The target was a SiaC family regulatory phosphoprotein domain-containing protein from Bacteroidota.

Target sequence: MEDLFVQGTDSLPNISFRISGELKITGRALPEDANAFFRPLLDWLRDFSADEINIEFNLDYFNTSVSKQLLDMFKIIEGNPANKVINIKWMYEDGDDEMLESGEIYSEMLKRFHFTFHKYAEIIE

Starting nanobody, numbered sequentially along the chain: QVQLQESGGGLVQAGGSLRLSCAASGRNSSFDAMGWFRQAPGKEREFVTAIIIDSGITNYADSVKGRFTISRDNAKNTAYLQMNSLKPEDTAVYYCAGVQVSDSGRGLLTMYWGQGTQVTVSS

This is the structural model for those sequences.
Amino acid sequence: MEDLFVQGTDSLPNISFRISGELKITGRALPEDANAFFRPLLDWLRDFSADEINIEFNLDYFNTSVSKQLLDMFKIIEGNPANKVINIKWMYEDGDDEMLESGEIYSEMLKRFHFTFHKYAEIIE
Amino acid sequence: QVQLQESGGGLVQAGGSLRLSCAASGRNSSFDAMGWFRQAPGKEREFVTAIIIDSGITNYADSVKGRFTISRDNAKNTAYLQMNSLKPEDTAVYYCAGVQVSDSGRGLLTMYWGQGTQVTVSS
Repeated sequence: MEDLFVQGTDSLPNISFRISGELKITGRALPEDANAFFRPLLDWLRDFSADEINIEFNLDYFNTSVSKQLLDMFKIIEGNPANKVINIKWMYEDGDDEMLESGEIYSEMLKRFHFTFHKYAEIIE
Repeated sequence: QVQLQESGGGLVQAGGSLRLSCAASGRNSSFDAMGWFRQAPGKEREFVTAIIIDSGITNYADSVKGRFTISRDNAKNTAYLQMNSLKPEDTAVYYCAGVQVSDSGRGLLTMYWGQGTQVTVSS
């Protein structure tokens, strides 16, 4: 199996899923059809495993349909016993208390994941 | 207002079984995930199990794996926890939790908690 890359847009995230276990999802996630956008990502993750997985989660905005896909995505990773260590960097913008609180809810539901929460100040250019 | 109500707690001998129920009610009471947590006296609340409603994906804390089973009845909007081979260390208040994807347009998660039901396992 190969690394999975998806080039993002202003409304679609950048995806970098490496067979090494380095997984990144960054940007904004407002796909018109979230099921269609996420299907190849979920299929890749079903076939994938690594001894150590390091996730960078850095979405500053995503809608309801994406949130449901993220629940499935994280549970697929967690449910594979071949994934031995699962780390996630949950990034959120300074002052975005709702994003932090949402990450804390994910951490309550994903006990195999080792969450770290990283606040940033975004510079808009 | 969404409400979660647990039932089925009680006193049971070690090695016995109990089945907990969690009924969701109120306006907008559909959940995207449901789960069970527990809190023993003097300890922090800990995760027991959860199920993703649409996909059926489940996970369990290591301490209960093989002994506890989560299930749901979507027609009754109810989650269940079947607890077998109970041990004294399973004694706790058991809380049902429900997770909804927020309808605020951002798709963030909101968590709702039941009042809890006592489970006591005597040796």

All structures and binding outcomes below were computed, and none was measured.

## Design 1

With Gly105→Gln and Leu109→Pro, both in CDR3, the complex was predicted to be less stable than the starting one. Gln105 lost glycine's backbone hydrogen bond to target Tyr61. Pro109 still packed against target Ile105 and Tyr106 but, lacking an amide hydrogen, could not keep the backbone bond to target Ser102. Binder Ser102 also lost its bond to target Thr64, suggesting a disturbed loop.

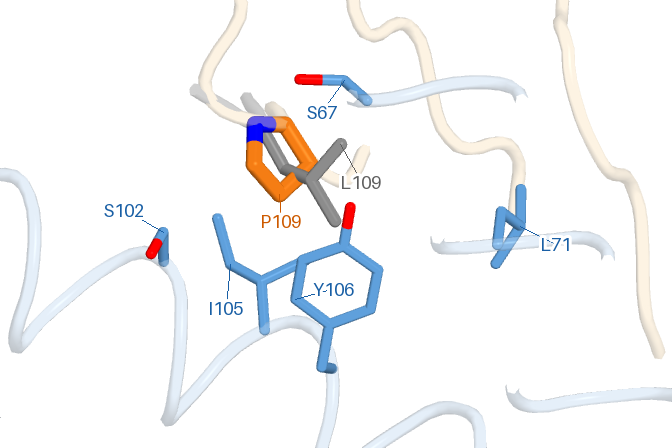
Leu109→Pro near target Ser102, Ile105 and Tyr106, with the old side chain gray, the new one orange and target residues blue. Throughout, dashed lines are the polar contacts of just the one model drawn; a bond that most other predictions lack is treated as absent in the text.

## Design 2

The variant carrying Ala33→Leu in CDR1 and Ile52→Val in CDR2 performed better in the predictions and became the working design. Alanine had only grazed target Met109, whereas the longer leucine packed against it, and framework Phe37 joined in. Val52 kept isoleucine's contact with target Lys75. Fuller burial of the hydrophobic methionine was a plausible explanation, though either substitution could have contributed.

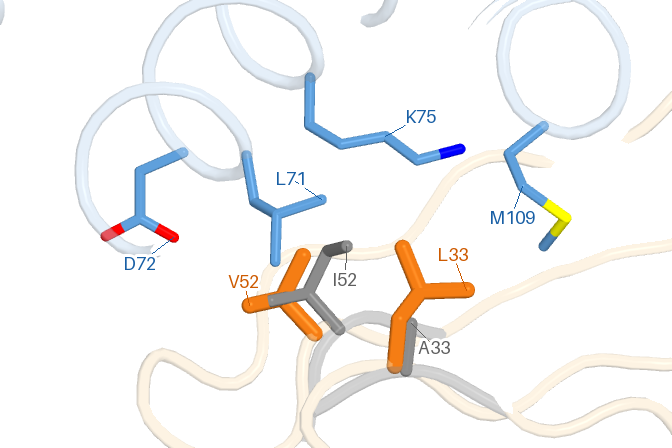
Ala33→Leu and Ile52→Val near target Leu71, Asp72, Lys75 and Met109.

## Design 3

Val52→Ile and Ile57→Arg, both in CDR2, were predicted to leave a far poorer binder than the working design. Residue 52 still rested on target Lys75. Ile57 had packed against target Asp72, Lys75 and Ile76; arginine retained the latter two and formed a salt bridge with Asp72, but came close to target Arg46. Repulsion between these positive charges may have outweighed the new bridge.

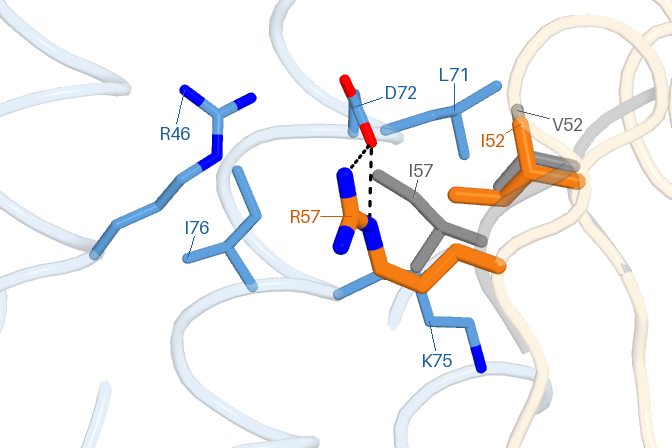
Ile57→Arg and Val52→Ile near target Arg46, Asp72, Lys75 and Ile76.

## Design 4

For the CDR3 pair Gly107→Ser and Leu108→Phe, the predicted strength of binding fell. Ser107 exchanged glycine's backbone hydrogen bond to target Ser67 for one to target Phe62, and packed against target Phe62 and Asn63. Leu108 had lain against target Glu98, Met99 and Ser102, but phenylalanine kept only Glu98. The larger side chains may have fitted this stretch less closely.

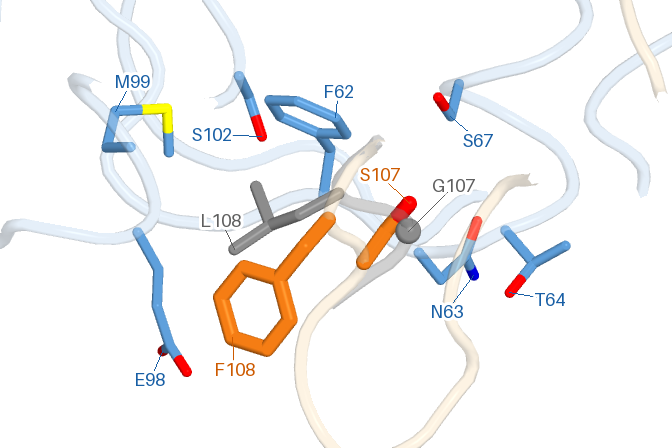
Gly107→Ser and Leu108→Phe near target Phe62, Asn63, Ser67, Glu98, Met99 and Ser102.

## Design 5

With Asp54→Asn in CDR2 and Leu109→Val in CDR3, the binder was predicted to rank above the working design, which it replaced. Neutralizing residue 54 removed a salt bridge to target Lys68. Val109 preserved the backbone bond to target Ser102 and packed against target Ser102, Ile105 and Tyr106. The contacts did not clearly explain the gain, but that salt bridge appeared dispensable.

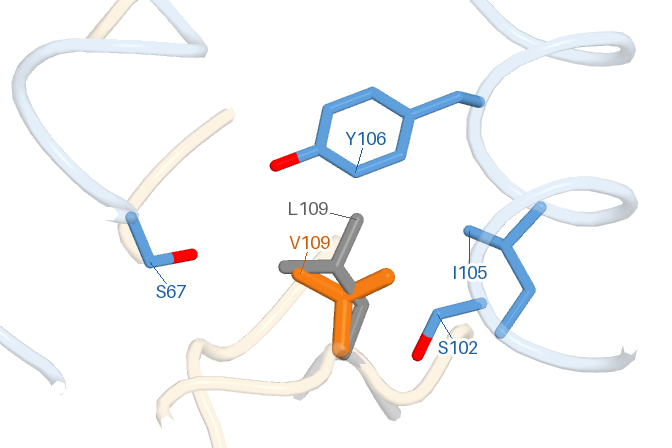
Leu109→Val near target Ser67, Ser102, Ile105 and Tyr106.

## Design 6

Once the binder acquired Phe31→Ile in CDR1 and Asp103→Glu and Val109→Leu in CDR3, the modelled complex became more stable, and all three were carried forward. Residue 31 made no lasting target contact before or after, and Leu109 matched valine's contacts. Asp103 had also lacked a steady partner, but glutamate, one methylene longer, formed a salt bridge with target Lys68. That reach may have offset the contacts lost from binder Gly105 to target Tyr61, binder Arg106 to target Glu98, and binder Leu108 to target Ser102.

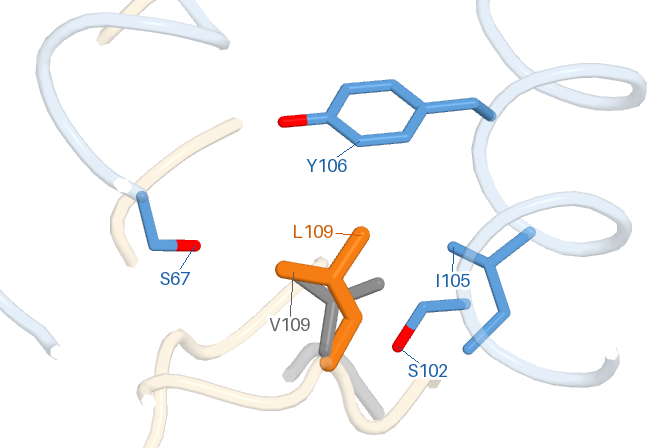
Val109→Leu near target Ser67, Ser102, Ile105 and Tyr106.

## Design 7

The variant with Gly107→Leu and Met111→Ala in CDR3 was predicted to perform far worse than the working design. Met111 had covered target Ile105, Glu108 and Met109, which alanine scarcely reached. Leu107 packed against target Phe62 and Ser102, its backbone bonding to Phe62 instead of target Ser67, while binder Arg106 and Leu109 lost their bonds to target Asp60 and Ser102. Added bulk at 107 and lost packing at 111 could both have hurt.

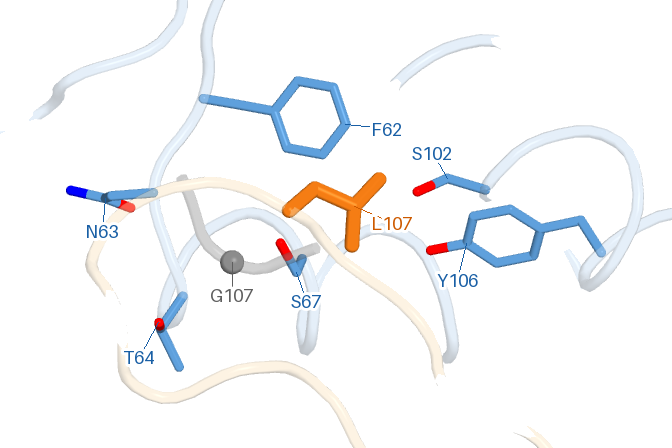
Gly107→Leu near target Phe62, Asn63, Ser67 and Ser102.

## Design 8

Asp32→Pro in CDR1 and Asn54→Asp in CDR2 were predicted to make a much poorer binder. Proline traded aspartate's salt bridge with target Lys68 for packing on target Leu71. Asp54, like asparagine, only brushed Lys68, and binder Val101 and Glu103 lost their contacts with it too. Leaving this lysine without its acidic partners was a likely cost.

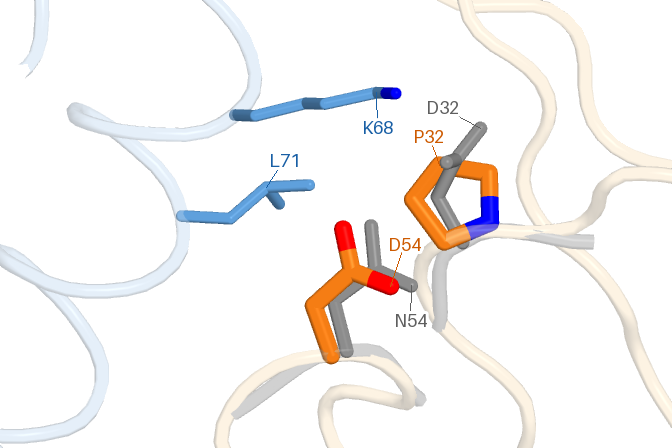
Asp32→Pro and Asn54→Asp near target Lys68 and Leu71.

## Design 9

For Val52→Ile and Asn54→Asp in CDR2 with Glu103→Asp in CDR3, all returns to starting residues, predicted binding weakened sharply. Ile52 added target Leu71 and Asp72 to its contact with Lys75, and residue 54 still hardly met target Lys68. The shorter Asp103 lost the salt bridge to Lys68 and merely grazed target Thr64. This fitted a benefit from glutamate's length, without isolating it.

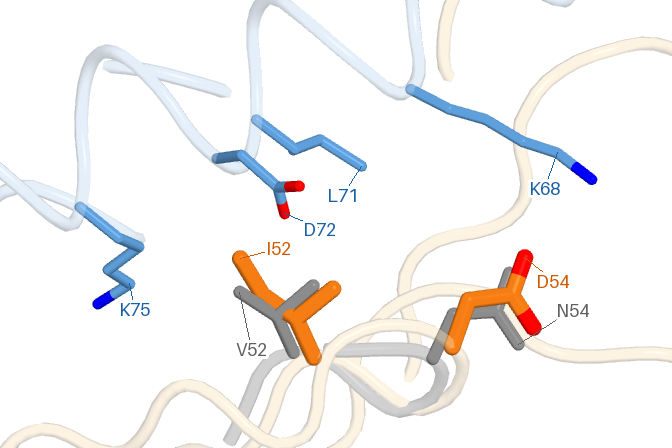
Val52→Ile and Asn54→Asp near target Lys68, Leu71, Asp72 and Lys75.

## Design 10

With Leu33→Ala, Val52→Ile and Met111→Arg, one in each CDR, the binder ranked far below the working design in the predictions. Ala33 gave up leucine's packing on target Lys75 and Met109, and the pose shifted, with residue 52 moving from Lys75 to Met109. Arg111 kept target Ile105 and gained a salt bridge to target Glu108 and a backbone bond to target Glu101. However, it lost Met109, as did framework Phe37, and binder Ser55 lost its bond to target Asp72. The new polar contacts apparently could not replace the hydrophobic seating.

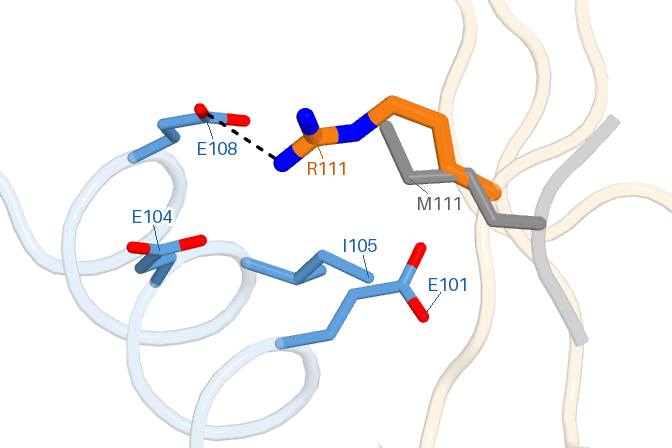
Met111→Arg near target Glu101, Glu104, Ile105 and Glu108, with the old binder laid onto the new pose.

## Design 11

Given Ile57→Phe in CDR2 and Leu109→Phe in CDR3, the complex was expected to be far less stable. Phe57 kept target Lys75 and Ile76 but lost Asp72. Phe109 stayed on target Ile105 and Tyr106 and reached Ser67, but lost both the packing and the backbone bond with target Ser102. Hydrophobicity alone seemed insufficient, perhaps because a rigid ring fitted poorly at one or both sites.

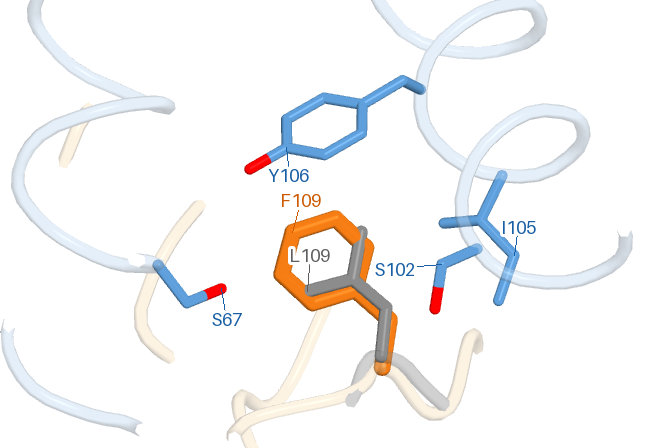
Leu109→Phe near target Ser67, Ser102, Ile105 and Tyr106.

## Design 12

The variant combining Ser55→Lys in CDR2 and Arg106→Met in CDR3 performed far worse in the modelling. Serine's hydrogen bond to target Asp72 became simple packing, with no salt bridge despite lysine's charge. Met106 still lay against target Tyr61 but, without a guanidinium group, lost the salt bridge to target Asp96 and the bond to the target Asp60 backbone. Either loss of polar anchoring could have explained the drop.

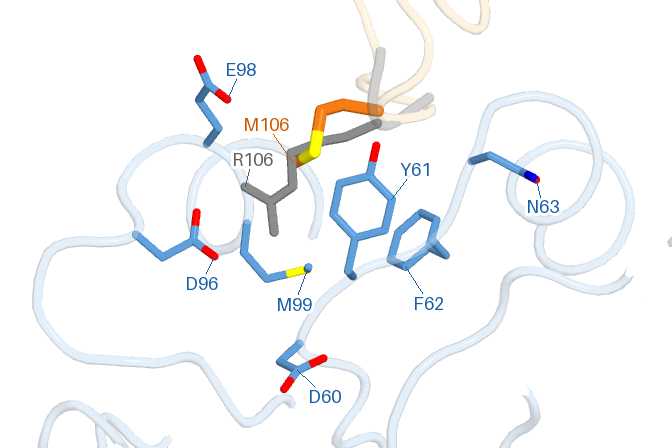
Arg106→Met near target Asp60, Tyr61, Asp96 and Glu98.

## Design 13

Gly35→Asn in CDR1 and Ser102→Ile in CDR3 were predicted to leave binding about unchanged, and neither was kept. Residue 35 remained at the fringe of target Met109, now also grazing Lys75. Ile102 lost the backbone bond to target Thr64, and binder Leu109 lost its bond to target Ser102. Meanwhile, binder Asn59 switched from target Lys75 to Glu78, and binder Arg106 regained its bridge to target Glu98. The lost bonds were apparently minor or compensated.

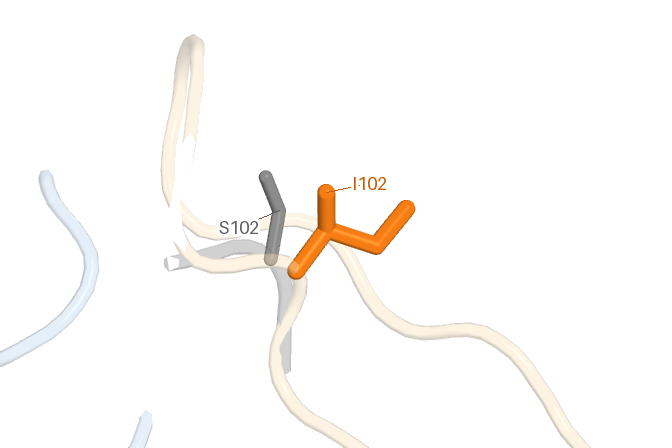
Ser102→Ile, with no target residue close enough to be drawn.

## Design 14

For Asn59→Arg in CDR2 and Leu109→Glu in CDR3, predicted binding fell steeply. No reliable pose emerged, so the new contacts were unknown. Asn59 had hydrogen-bonded to target Lys75, which an arginine might repel. Leu109 had packed against target Ile105 and Tyr106, where a carboxylate would probably be costly to bury.

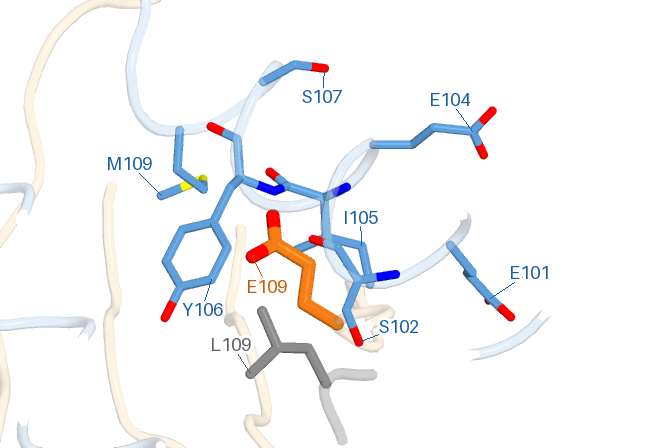
Leu109→Glu near target Ser102, Ile105 and Tyr106, with the variant laid onto the earlier design's pose.

## Design 15

With Ala50→Tyr and Val52→Ile in CDR2 and Thr110→Ala in CDR3, the binder was predicted to rank far below the working design. Residue 110 only skimmed target Ile105 either way. Tyr50 packed against and hydrogen-bonded to target Lys75 and Met109, which alanine had hardly reached. Yet residue 52 left Lys75, binder Phe37 left Met109, and binder Ser55 and Ile57 lost target Asp72. The large ring may have displaced its neighbors, although Ile52 had also featured in other predicted declines.

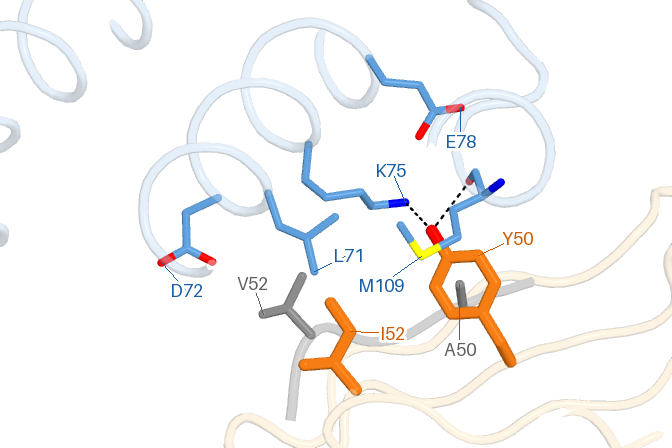
Ala50→Tyr and Val52→Ile near target Leu71, Asp72, Lys75 and Met109.

## Design 16

When the binder acquired Ile57→Val in CDR2 and Gly105→Leu and Leu109→Phe in CDR3, the computed complex was much less stable. The shorter Val57 lost target Asp72 and Ile76, keeping Lys75. Leu105 gained a backbone bond to target Tyr61, while Phe109 reached target Ser67 but again lacked the bond to target Ser102. Binder Glu103 lost target Lys68, and binder Met111 lost target Ile105 and Met109, suggesting that the added bulk had unseated CDR3.

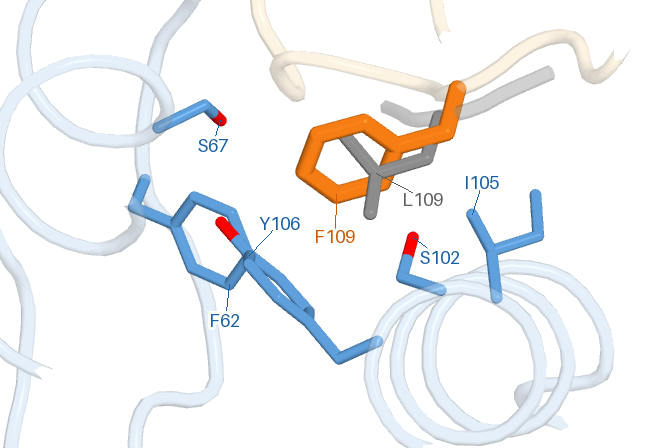
Leu109→Phe near target Phe62, Ser67, Ser102, Ile105 and Tyr106.

## Design 17

The variant with Gly35→Pro in CDR1 and Val99→Thr in CDR3 was predicted to perform far worse. Pro35 packed against target Met109, which glycine had only brushed. Threonine, similar to valine in shape but polar, largely lost the packing on target Ile105 and Met109, and binder Glu103 lost its bridge to target Lys68. A hydroxyl may have suited this hydrophobic patch poorly, or proline may have strained the backbone.

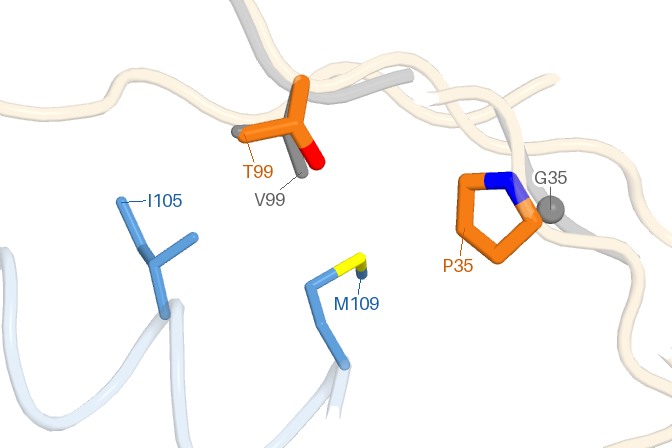
Val99→Thr and Gly35→Pro near target Ile105 and Met109.

## What the predictions favored

Design 6 was the best overall, with a confidently modelled interface and far better predicted binding than the start. It carried Phe31→Ile, Ala33→Leu, Ile52→Val, Asp54→Asn and Asp103→Glu.

Final sequence: QVQLQESGGGLVQAGGSLRLSCAASGRNSSIDLMGWFRQAPGKEREFVTAIVINSGITNYADSVKGRFTISRDNAKNTAYLQMNSLKPEDTAVYYCAGVQVSESGRGLLTMYWGQGTQVTVSS

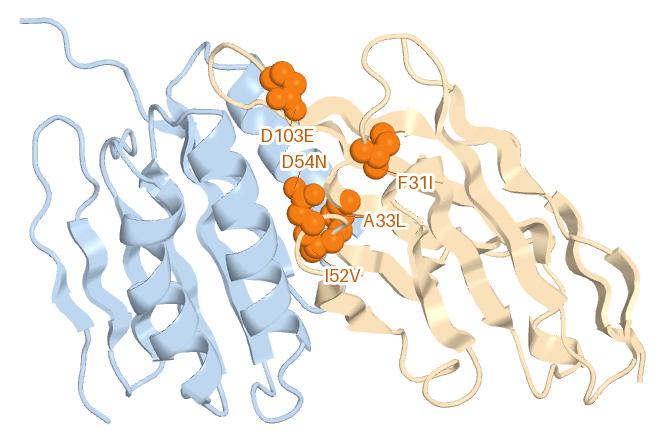
The final complex, with the target pale blue, the binder pale orange and side chains that differ from the start as orange spheres.

Because substitutions always came in groups, each preference remained an inference. The predictions favored medium-sized, nonpolar side chains over the helical surface at target Ile105, Tyr106 and Met109: binder Leu33, Val99, Met111 and leucine or valine at 109, supported by framework Phe37. On the other helix, they favored Val52 and Ile57 against target Lys75, with binder Asn59 hydrogen-bonding to that lysine and binder Ser55 to target Asp72.

Charge was favored where it reached a partner: binder Asp32 and Glu103 at target Lys68, and binder Arg106 at target Asp96. Position 54 was favored neutral, and the CDR3 positions 105 and 107 as glycine. Binder positions 35 and 102 tolerated asparagine and isoleucine together.

The predictions disfavored designs with aromatic rings at binder positions 50, 57, 108 or 109, proline at 32, 35 or 109, isoleucine restored at 52, or positive charge near target Arg46 and Lys75. Above all, they favored keeping the hydrophobic patch covered and target Lys68 paired, since new contacts that came at the expense of these accompanied weaker predicted binding.